# Binding a CdiI immunity protein domain with a helical minibinder

A phenylalanine on a loop is the landmark of this site, with a tryptophan and several glutamates on the helices nearby. The target is a CdiI immunity protein domain-containing protein from Acidobacteriota, and its partner is a 79-residue minibinder.

Target sequence: MLKRRAAVKKRYGRFFDQVSEILFRNDPIGINFEDNTDEYEPEVETILPRLSECNSHEDVLLVVHEEFRKWFNGDAGPRTNYTRISQEIWDAWQRSELKSKTWQ

Starting binder: GPEEDEAMVQSIVDAAVAGQGITPEEKEEILDEMRSVLQRAKAAFAPSGLSPAEITANVAHILKYRSKEAVVEIKRERQ

Predicted starting complex, target first:
């Protein structure tokens, strides 16, 4: 069911799409084959609510890798595959109004 | 061909659902999704210059990960 995803999309607005694009472009597990950016939306759904806990790029890296392991276990690969993705997410999060306004 | 495509989808989805408590109806939903993914991935790789064996390997990789994801998604929906 997509109710949970719709709620996260509503709460995070365009930031959801920004993170989805980051994951799609970097394709950490090699599953992209078309032009749409929704291939990683399940992972975005579980990552975004945890960003308010993060105080650094390293915190984001741990969160992102942990969520990918929840979806894929060992097939997620090593944490180092997520360094660039996590930096891009952290940078976007710091620029977002969501960080400064605290989600509600 | 079509027979090989269906055998690959069945084999990969069987592996993903094994021991996961997925109902026959849920499995059929995953199969339908993976049949669609297979056709779209093959079409996307057709102009790539990859060999038939390389295309098959890439499609199998995609199906494996997407099937696993579908299983986790179903379990999350139960919660």
């Amino acid at each position: 069911m997509l109710k949970r995803r719709a709620a996260v999309k509503k709460r995070y607005g365009r930031f959801f799409d920004q993170v989805s694009e980051i994951l799609f472009r970097n394709d950490p597990i090699g599953i992209n084959f078309e032009d749409n950016t929704d291939e990683y939306e399940p992972e975005v759904e579980t990552i975004l609510p945890r960003l308010s806990e993060c105080n650094s790029h390293e915190d984001v890296l741990l969160v992102v890798h942990e969520e990918f392991r929840k979806w894929f276990n060992g097939d997620a690969g090593p944490r180092t595959n997520y360094t660039r993705i996590s930096q891009e997410i952290w940078d976007a999060w710091q620029r977002s109004e969501l960080k400064s306004k605290t989600w509600q | 061909g079509p027979e090989e495509d269906e055998a690959m989808v069945q084999s990969i989805v069987d592996a993903a659902v094994a021991g996961q408590g997925i109902t026959p109806e849920e499995k059929e939903e995953i199969l339908d999704e993976m049949r669609s993914v297979l056709q779209r991935a093959k079409a996307a790789f057709a102009p790539s210059g990859l060999s038939p064996a390389e295309i098959t390997a890439n499609v199998a990789h995609i199906l494996k990960y997407r099937s696993k994801e579908a299983v986790v998604e179903i379990k999350r929906e139960r919660q």

At the outset, the binder's second helix gathers around target Phe33, while its third runs from target Ile29 and Ile31, past Phe72 and Trp71, to the target's amino terminus. Nothing here has been measured: the structures and the outcomes are all computed. Each design is made from the best one so far, called the parent, and compared with it.

## Design 1: H61Q/Y65W/E77W

In binder helix 3, His61 hydrogen-bonds to the backbone of target Ile29 and Gly30, Tyr65 lies against target Ile29, Ile31, Phe72 and Asp75, and Glu77 meets target Met1. The likely effect of H61Q/Y65W/E77W is that predicted binding gets much weaker. No reliable complex emerges, and the parent stays. Tryptophan may be too bulky at 65, but the substitutions cannot be judged separately.

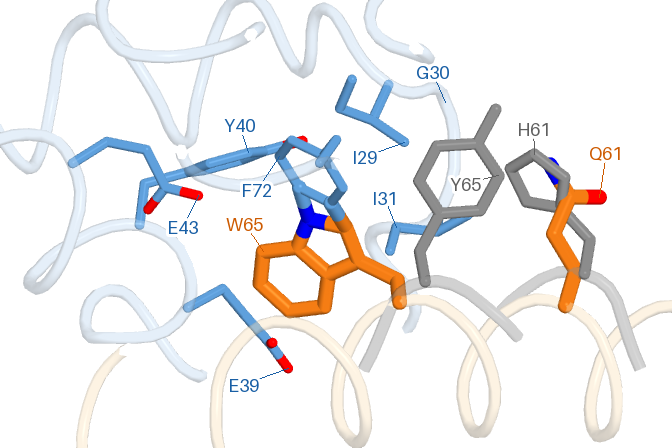
Y65W and H61Q, with old side chains in gray, new ones in orange and target residues, including Ile29, Gly30, Ile31 and Phe72, in blue. Throughout, dashed lines are the polar contacts of just the one model drawn; the discussion ignores those that don't recur across predictions.

## Design 2: E77A

Binder Glu77, near the end of helix 3, touches target Met1 and hydrogen-bonds to its backbone. With E77A applied, binding to the target is presumably much reduced. The variant cannot be placed with confidence. Alanine has no side-chain hydrogen bond to offer, which may matter in this parent.

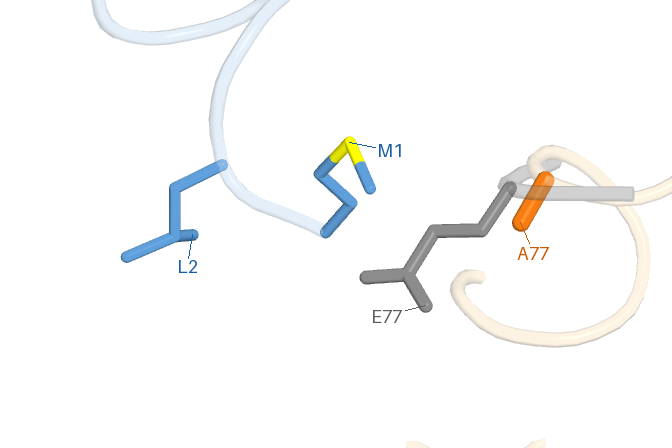
E77A overlaid on the parent's pose, beside target Met1 and Leu2.

## Design 3: V37I

Binder Val37, in helix 2, rests against target Phe33. With V37I, the binder may well bind the target far more avidly, and this becomes the parent. Isoleucine touches the same ring, and its extra methylene probably fills the space more snugly. The salt bridge from binder Arg66 to target Glu39 disappears, as does binder Glu77's hydrogen bond to target Met1, so neither seems indispensable here.

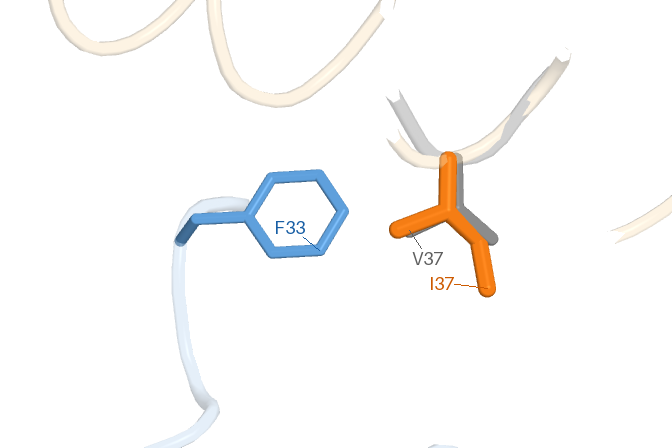
V37I beside target Phe33.

## Design 4: E73K

Binder Glu73, in helix 3, forms a salt bridge with target Arg5 and leans on Trp71. Predicted engagement of the target by the E73K variant wanes sharply. There is no dependable structure to inspect, but a positive charge facing target Arg5 would plausibly turn attraction into repulsion.

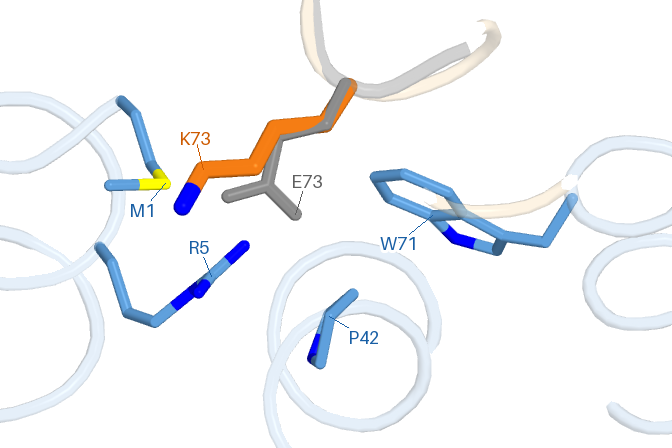
E73K overlaid on the parent's pose, with target Arg5, Pro42 and Trp71.

## Design 5: Y65R/E69D/R76T

Along binder helix 3, Tyr65 covers target Ile29, Ile31 and Phe72, Glu69 lies over target Pro42, Trp71 and Phe72, and Arg76 meets target Glu45 and Trp71. The predicted effect of Y65R/E69D/R76T is that binding gets much weaker. The binder's placement becomes uncertain. Putting charge on a nonpolar patch while shortening the side chains near target Trp71 could undermine packing along the helix.

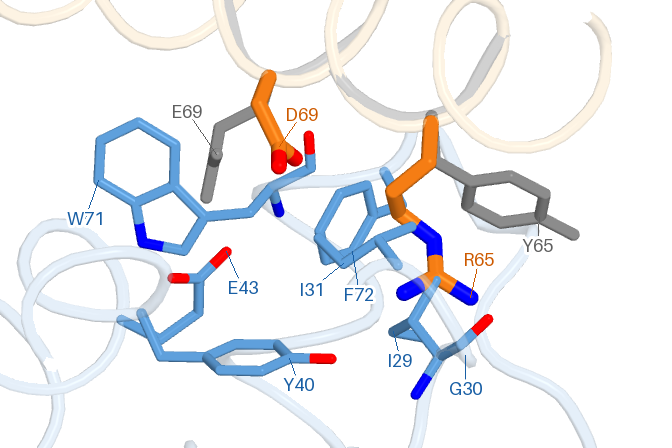
Y65R and E69D overlaid on the parent's pose, with target Ile29, Ile31, Glu43, Trp71 and Phe72.

## Design 6: R40F

Binder Arg40, in helix 2, flanks target Phe33 and pairs with Glu34. With R40F applied, binding is presumably greatly reduced. No trustworthy arrangement is found. Phenylalanine could in principle meet the target's ring, but it cannot replace the charge pairing.

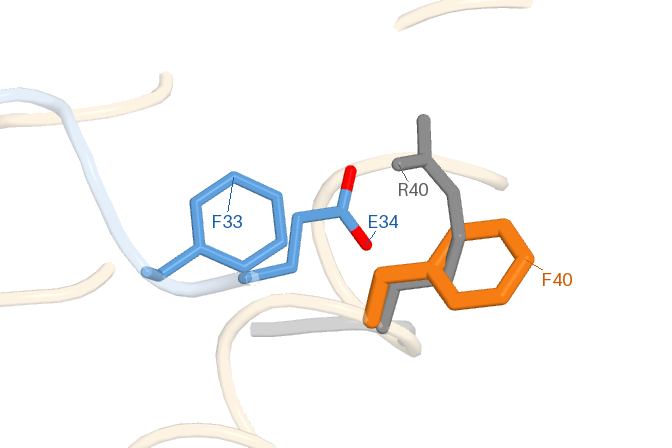
R40F overlaid on the parent's pose, beside target Phe33 and Glu34.

## Design 7: A44I

Binder Ala44, a turn further along helix 2, also touches target Phe33. With A44I, the binder may well bind far less avidly. The new contacts are unresolved, but a branched side chain probably crowds a spot where a methyl group already reaches the ring.

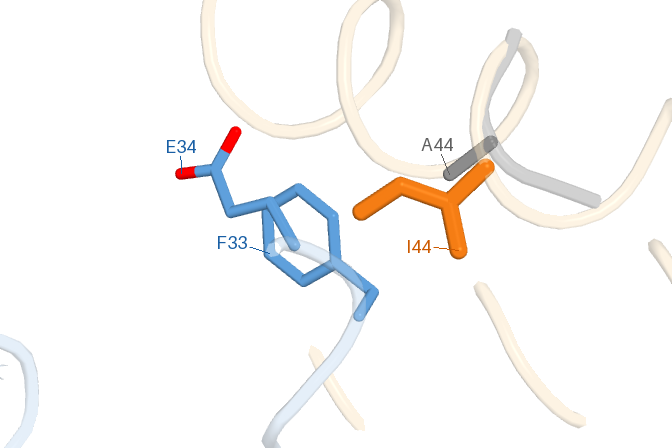
A44I overlaid on the parent's pose, beside target Phe33 and Glu34.

## Design 8: A44F/E73I/R76E

Binder Ala44 adjoins target Phe33, while binder Glu73 and Arg76 pair with target Arg5 and Glu45, respectively. Engagement by the A44F/E73I/R76E variant is predicted to fall steeply. The complex is poorly defined. Crowding at 44 and the removal of those salt bridges could each contribute.

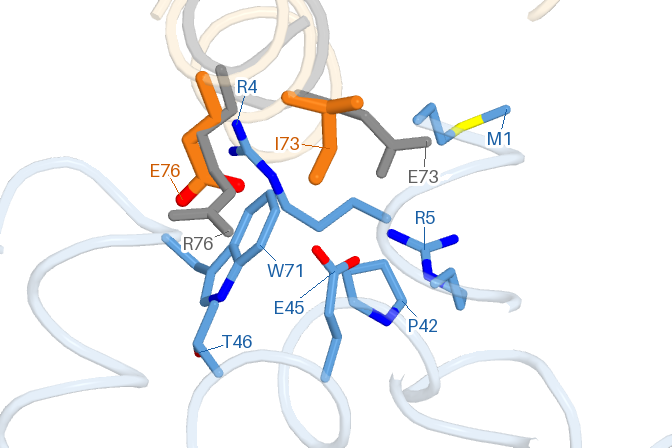
E73I and R76E overlaid on the parent's pose, with target Arg4, Arg5, Glu45 and Trp71.

## Design 9: R40Q

Glutamine replaces binder Arg40, the neighbor of target Phe33 and Glu34. The expected effect of R40Q is that binding gets much weaker. No convincing binding mode appears. Since neither an aromatic nor a neutral polar residue serves, arginine's combination of reach and charge seems to matter.

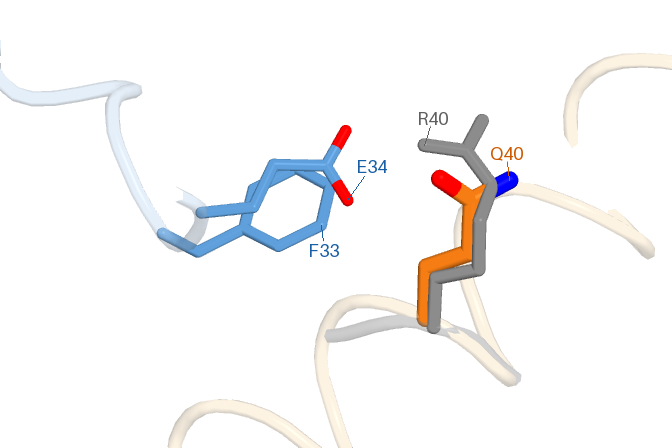
R40Q overlaid on the parent's pose, beside target Phe33 and Glu34.

## Design 10: A41D/E69Y/E73A

Binder Ala41, in helix 2, touches target Phe33; binder Glu69 and Glu73 both contact target Trp71, the latter also pairing with Arg5. With A41D/E69Y/E73A applied, binding is presumably much diminished. The model cannot settle on a position for the binder. Burying a carboxylate against target Phe33 would be costly, though the other substitutions may share responsibility.

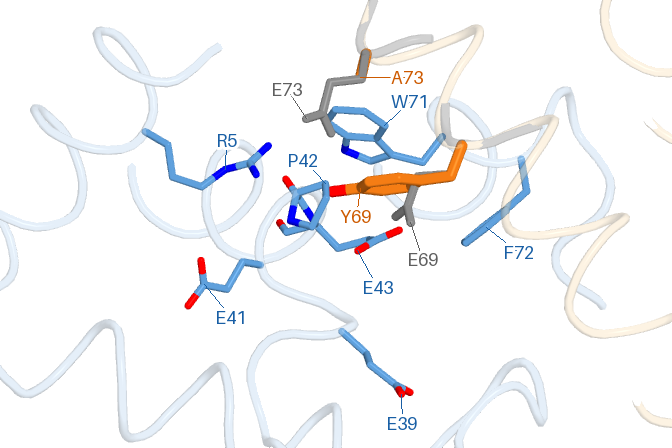
E69Y and E73A overlaid on the parent's pose, with target Arg5, Pro42, Trp71 and Phe72.

## Design 11: R40S/V72I/R76F

Binder Arg40 and Arg76 form salt bridges with target Glu34 and Glu45, respectively, and binder Val72 sits on target Trp71. With R40S/V72I/R76F, the binder may well hold the target far less avidly. Its orientation is uncertain. Losing the arginines could be explanation enough, so little can be said about isoleucine at 72.

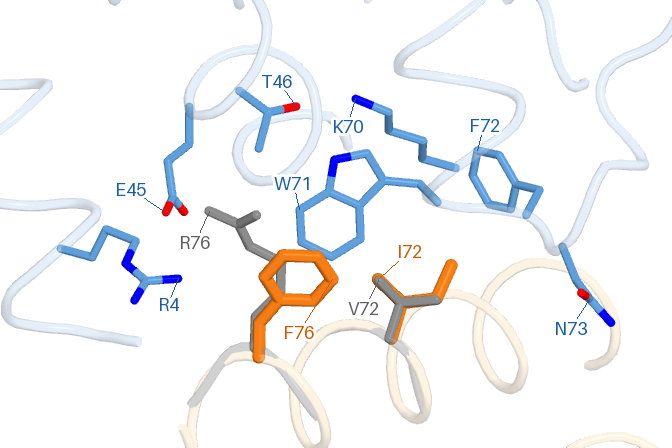
R76F and V72I overlaid on the parent's pose, with target Arg4, Glu45 and Trp71.

## Design 12: E73M

Methionine replaces binder Glu73, which contacts target Arg5 and Trp71. Predicted engagement by the E73M variant wanes, though less severely than with lysine. Met73 now lies against target Pro42 instead, and binder Lys68 gains a hydrogen bond to the backbone of target Phe72. These apparently do not make up for the contacts lost.

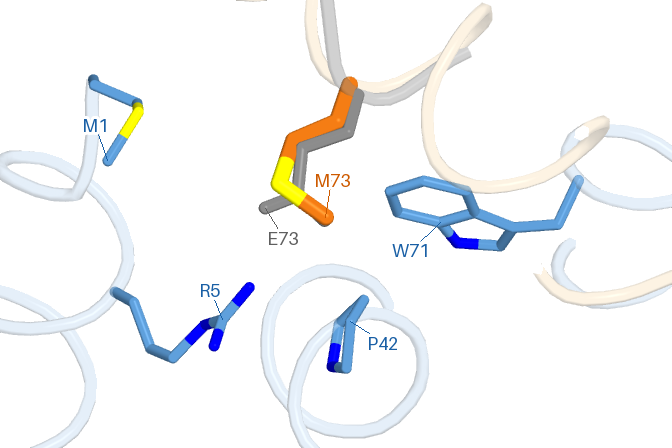
E73M with target Met1, Arg5, Pro42 and Trp71.

## Design 13: E69R

Binder Glu69 covers target Pro42, Trp71 and Phe72, with its negative charge close to that of target Glu43. The predicted effect of E69R is that binding gets stronger, and it joins V37I in the parent. Arginine keeps the packing, forms salt bridges with target Glu39 and Glu43, and hydrogen-bonds to the Glu39 backbone. Binder Arg66 also regains its pairing with target Glu39. The gain probably comes from turning repulsion into attraction without giving up nonpolar contact.

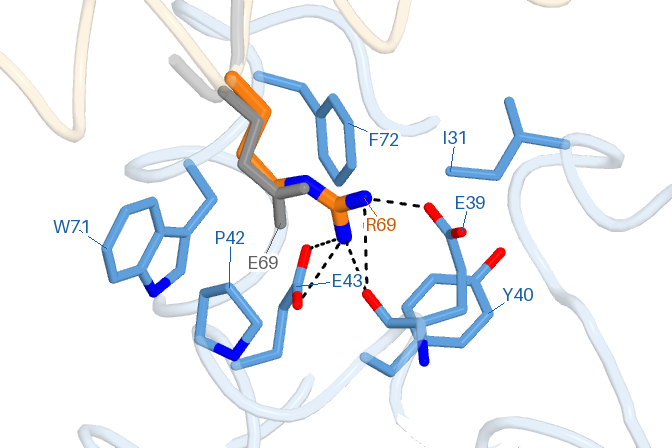
E69R with target Glu39, Pro42, Glu43, Trp71 and Phe72.

## Design 14: F45H/R69A/E73A

Binder Phe45, in helix 2, meets target Phe33, Arg69 spans target Glu39 and Glu43, and Glu73 pairs with target Arg5. With F45H/R69A/E73A applied, binding is presumably greatly reduced. His45 only grazes target Phe33, and Ala69 scarcely reaches target Trp71 and Phe72. Ala73 touches target Met1 and Trp71, and binder Glu77 picks up Met1, but this seems poor compensation for the lost packing and salt bridges.

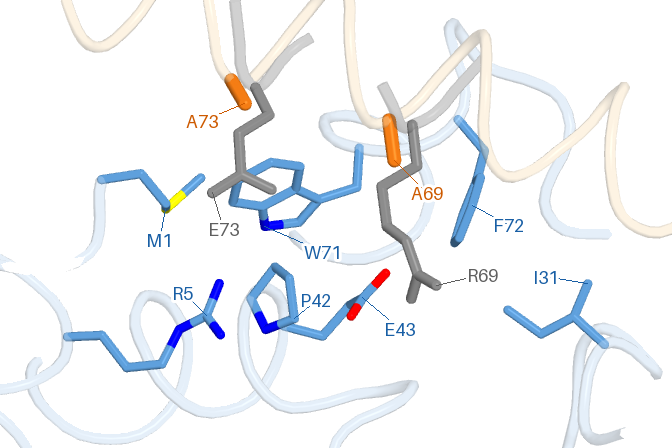
R69A and E73A with target Met1, Arg5, Glu43, Trp71 and Phe72.

## Design 15: R40M/R69N/E73N

In this parent, binder Arg40 touches target Phe33 without the bridge to Glu34, while binder Arg69 and Glu73 hold their charged partners on the target. With R40M/R69N/E73N, the binder may well bind far less avidly. No credible complex results. Asparagine is probably too short to preserve the contacts at 69 and 73, and methionine's part is unknown.

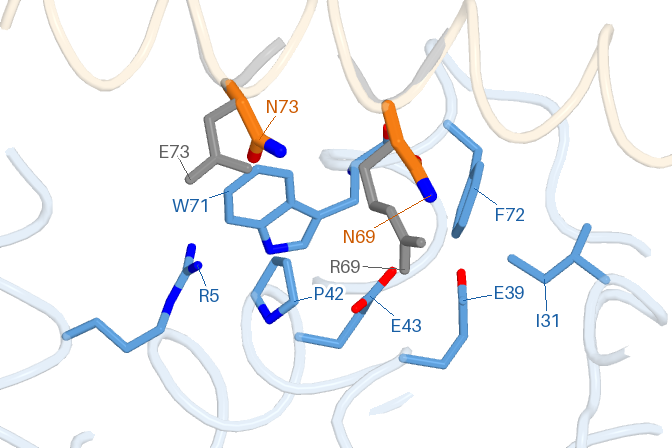
R69N and E73N overlaid on the parent's pose, with target Arg5, Glu39, Glu43 and Trp71.

## Design 16: Y65M/R66K/E73Q

Binder Tyr65 contacts target Ile29 and Phe72 and hydrogen-bonds to Asp75; binder Arg66 and Glu73 pair with target Glu39 and Arg5, respectively. Engagement by the Y65M/R66K/E73Q variant is predicted to intensify, and all three substitutions pass into the parent. Met65 gives up the hydrogen bond but adds target Ile31 to its packing. Lys66 also reaches target Ile31 while keeping the salt bridge, and Gln73 hydrogen-bonds to target Arg5 and stays on Trp71. Binder His61 loses its bond to target Gly30. Better coverage of Ile31 is a plausible cause, although no single substitution can take the credit.

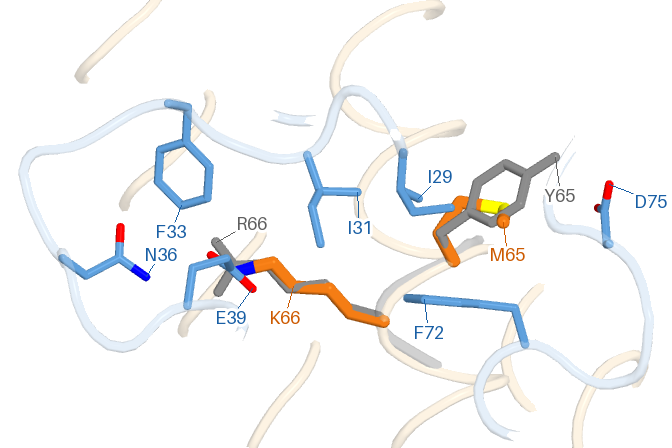
Y65M and R66K with target Ile29, Ile31, Glu39, Phe72 and Asp75.

## Design 17: R76E

Binder Arg76 pairs with target Glu45 and rests on Trp71, but lies near the positive charge of target Arg4. The expected effect of R76E is that binding gets weaker, so the parent stays. Glutamate forms a salt bridge with target Arg4 and lets go of Glu45 and Trp71, which appear to be worth more.

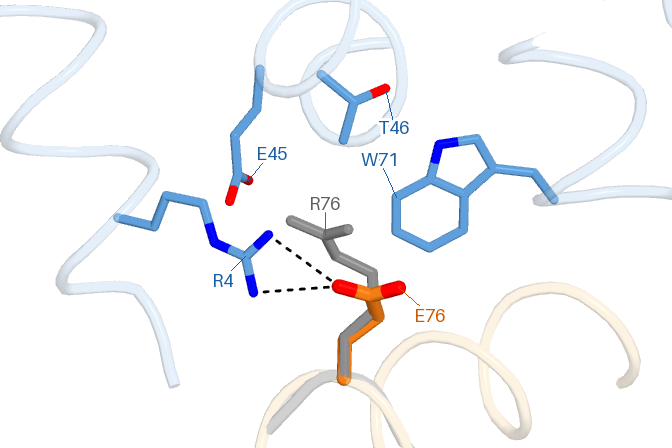
R76E with target Arg4, Glu45, Thr46 and Trp71.

## The binder with V37I/Y65M/R66K/E69R/E73Q

Design 16 is the best overall, with a confidently modelled interface and much stronger predicted binding than the starting binder.

Final binder: GPEEDEAMVQSIVDAAVAGQGITPEEKEEILDEMRSILQRAKAAFAPSGLSPAEITANVAHILKMKSKRAVVQIKRERQ

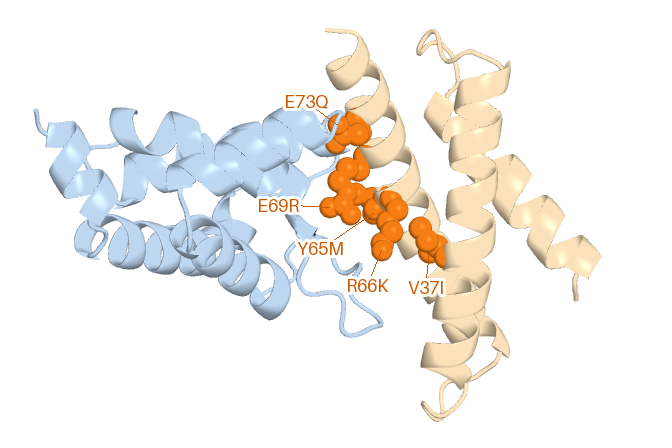
The final complex, with the target pale blue, the binder pale orange and the side chains that differ from the start as orange spheres.

The predictions favor a close, largely nonpolar fit around target Phe33: isoleucine at binder position 37, small residues at 41 and 44, and the retained Phe45 and Ile62. Arginine is preferred at 40, where it can also reach target Glu34. Added bulk is position-specific, helping at 37 and hurting at 44.

Along helix 3, they favor long side chains that cover nonpolar surface and end in a group suited to the nearby charge. Arginine suits 69, facing target Glu39 and Glu43, and 76, facing target Glu45 and Trp71. Position 73 takes glutamate or glutamine as a partner for target Arg5. Binder Met65 and Lys66 cover target Ile31, though they are supported only together with Gln73. Binder Lys64 and Lys68 pair with target Asp75 but, like Ile62, are never varied.

The predictions argue against removing the charge at 40, enlarging 44, placing lysine or methionine at 73, reversing the charge at 76 and, at least in the starting binder, trimming 77 to alanine. Relieving a repulsion appears to pay when the existing packing survives the change.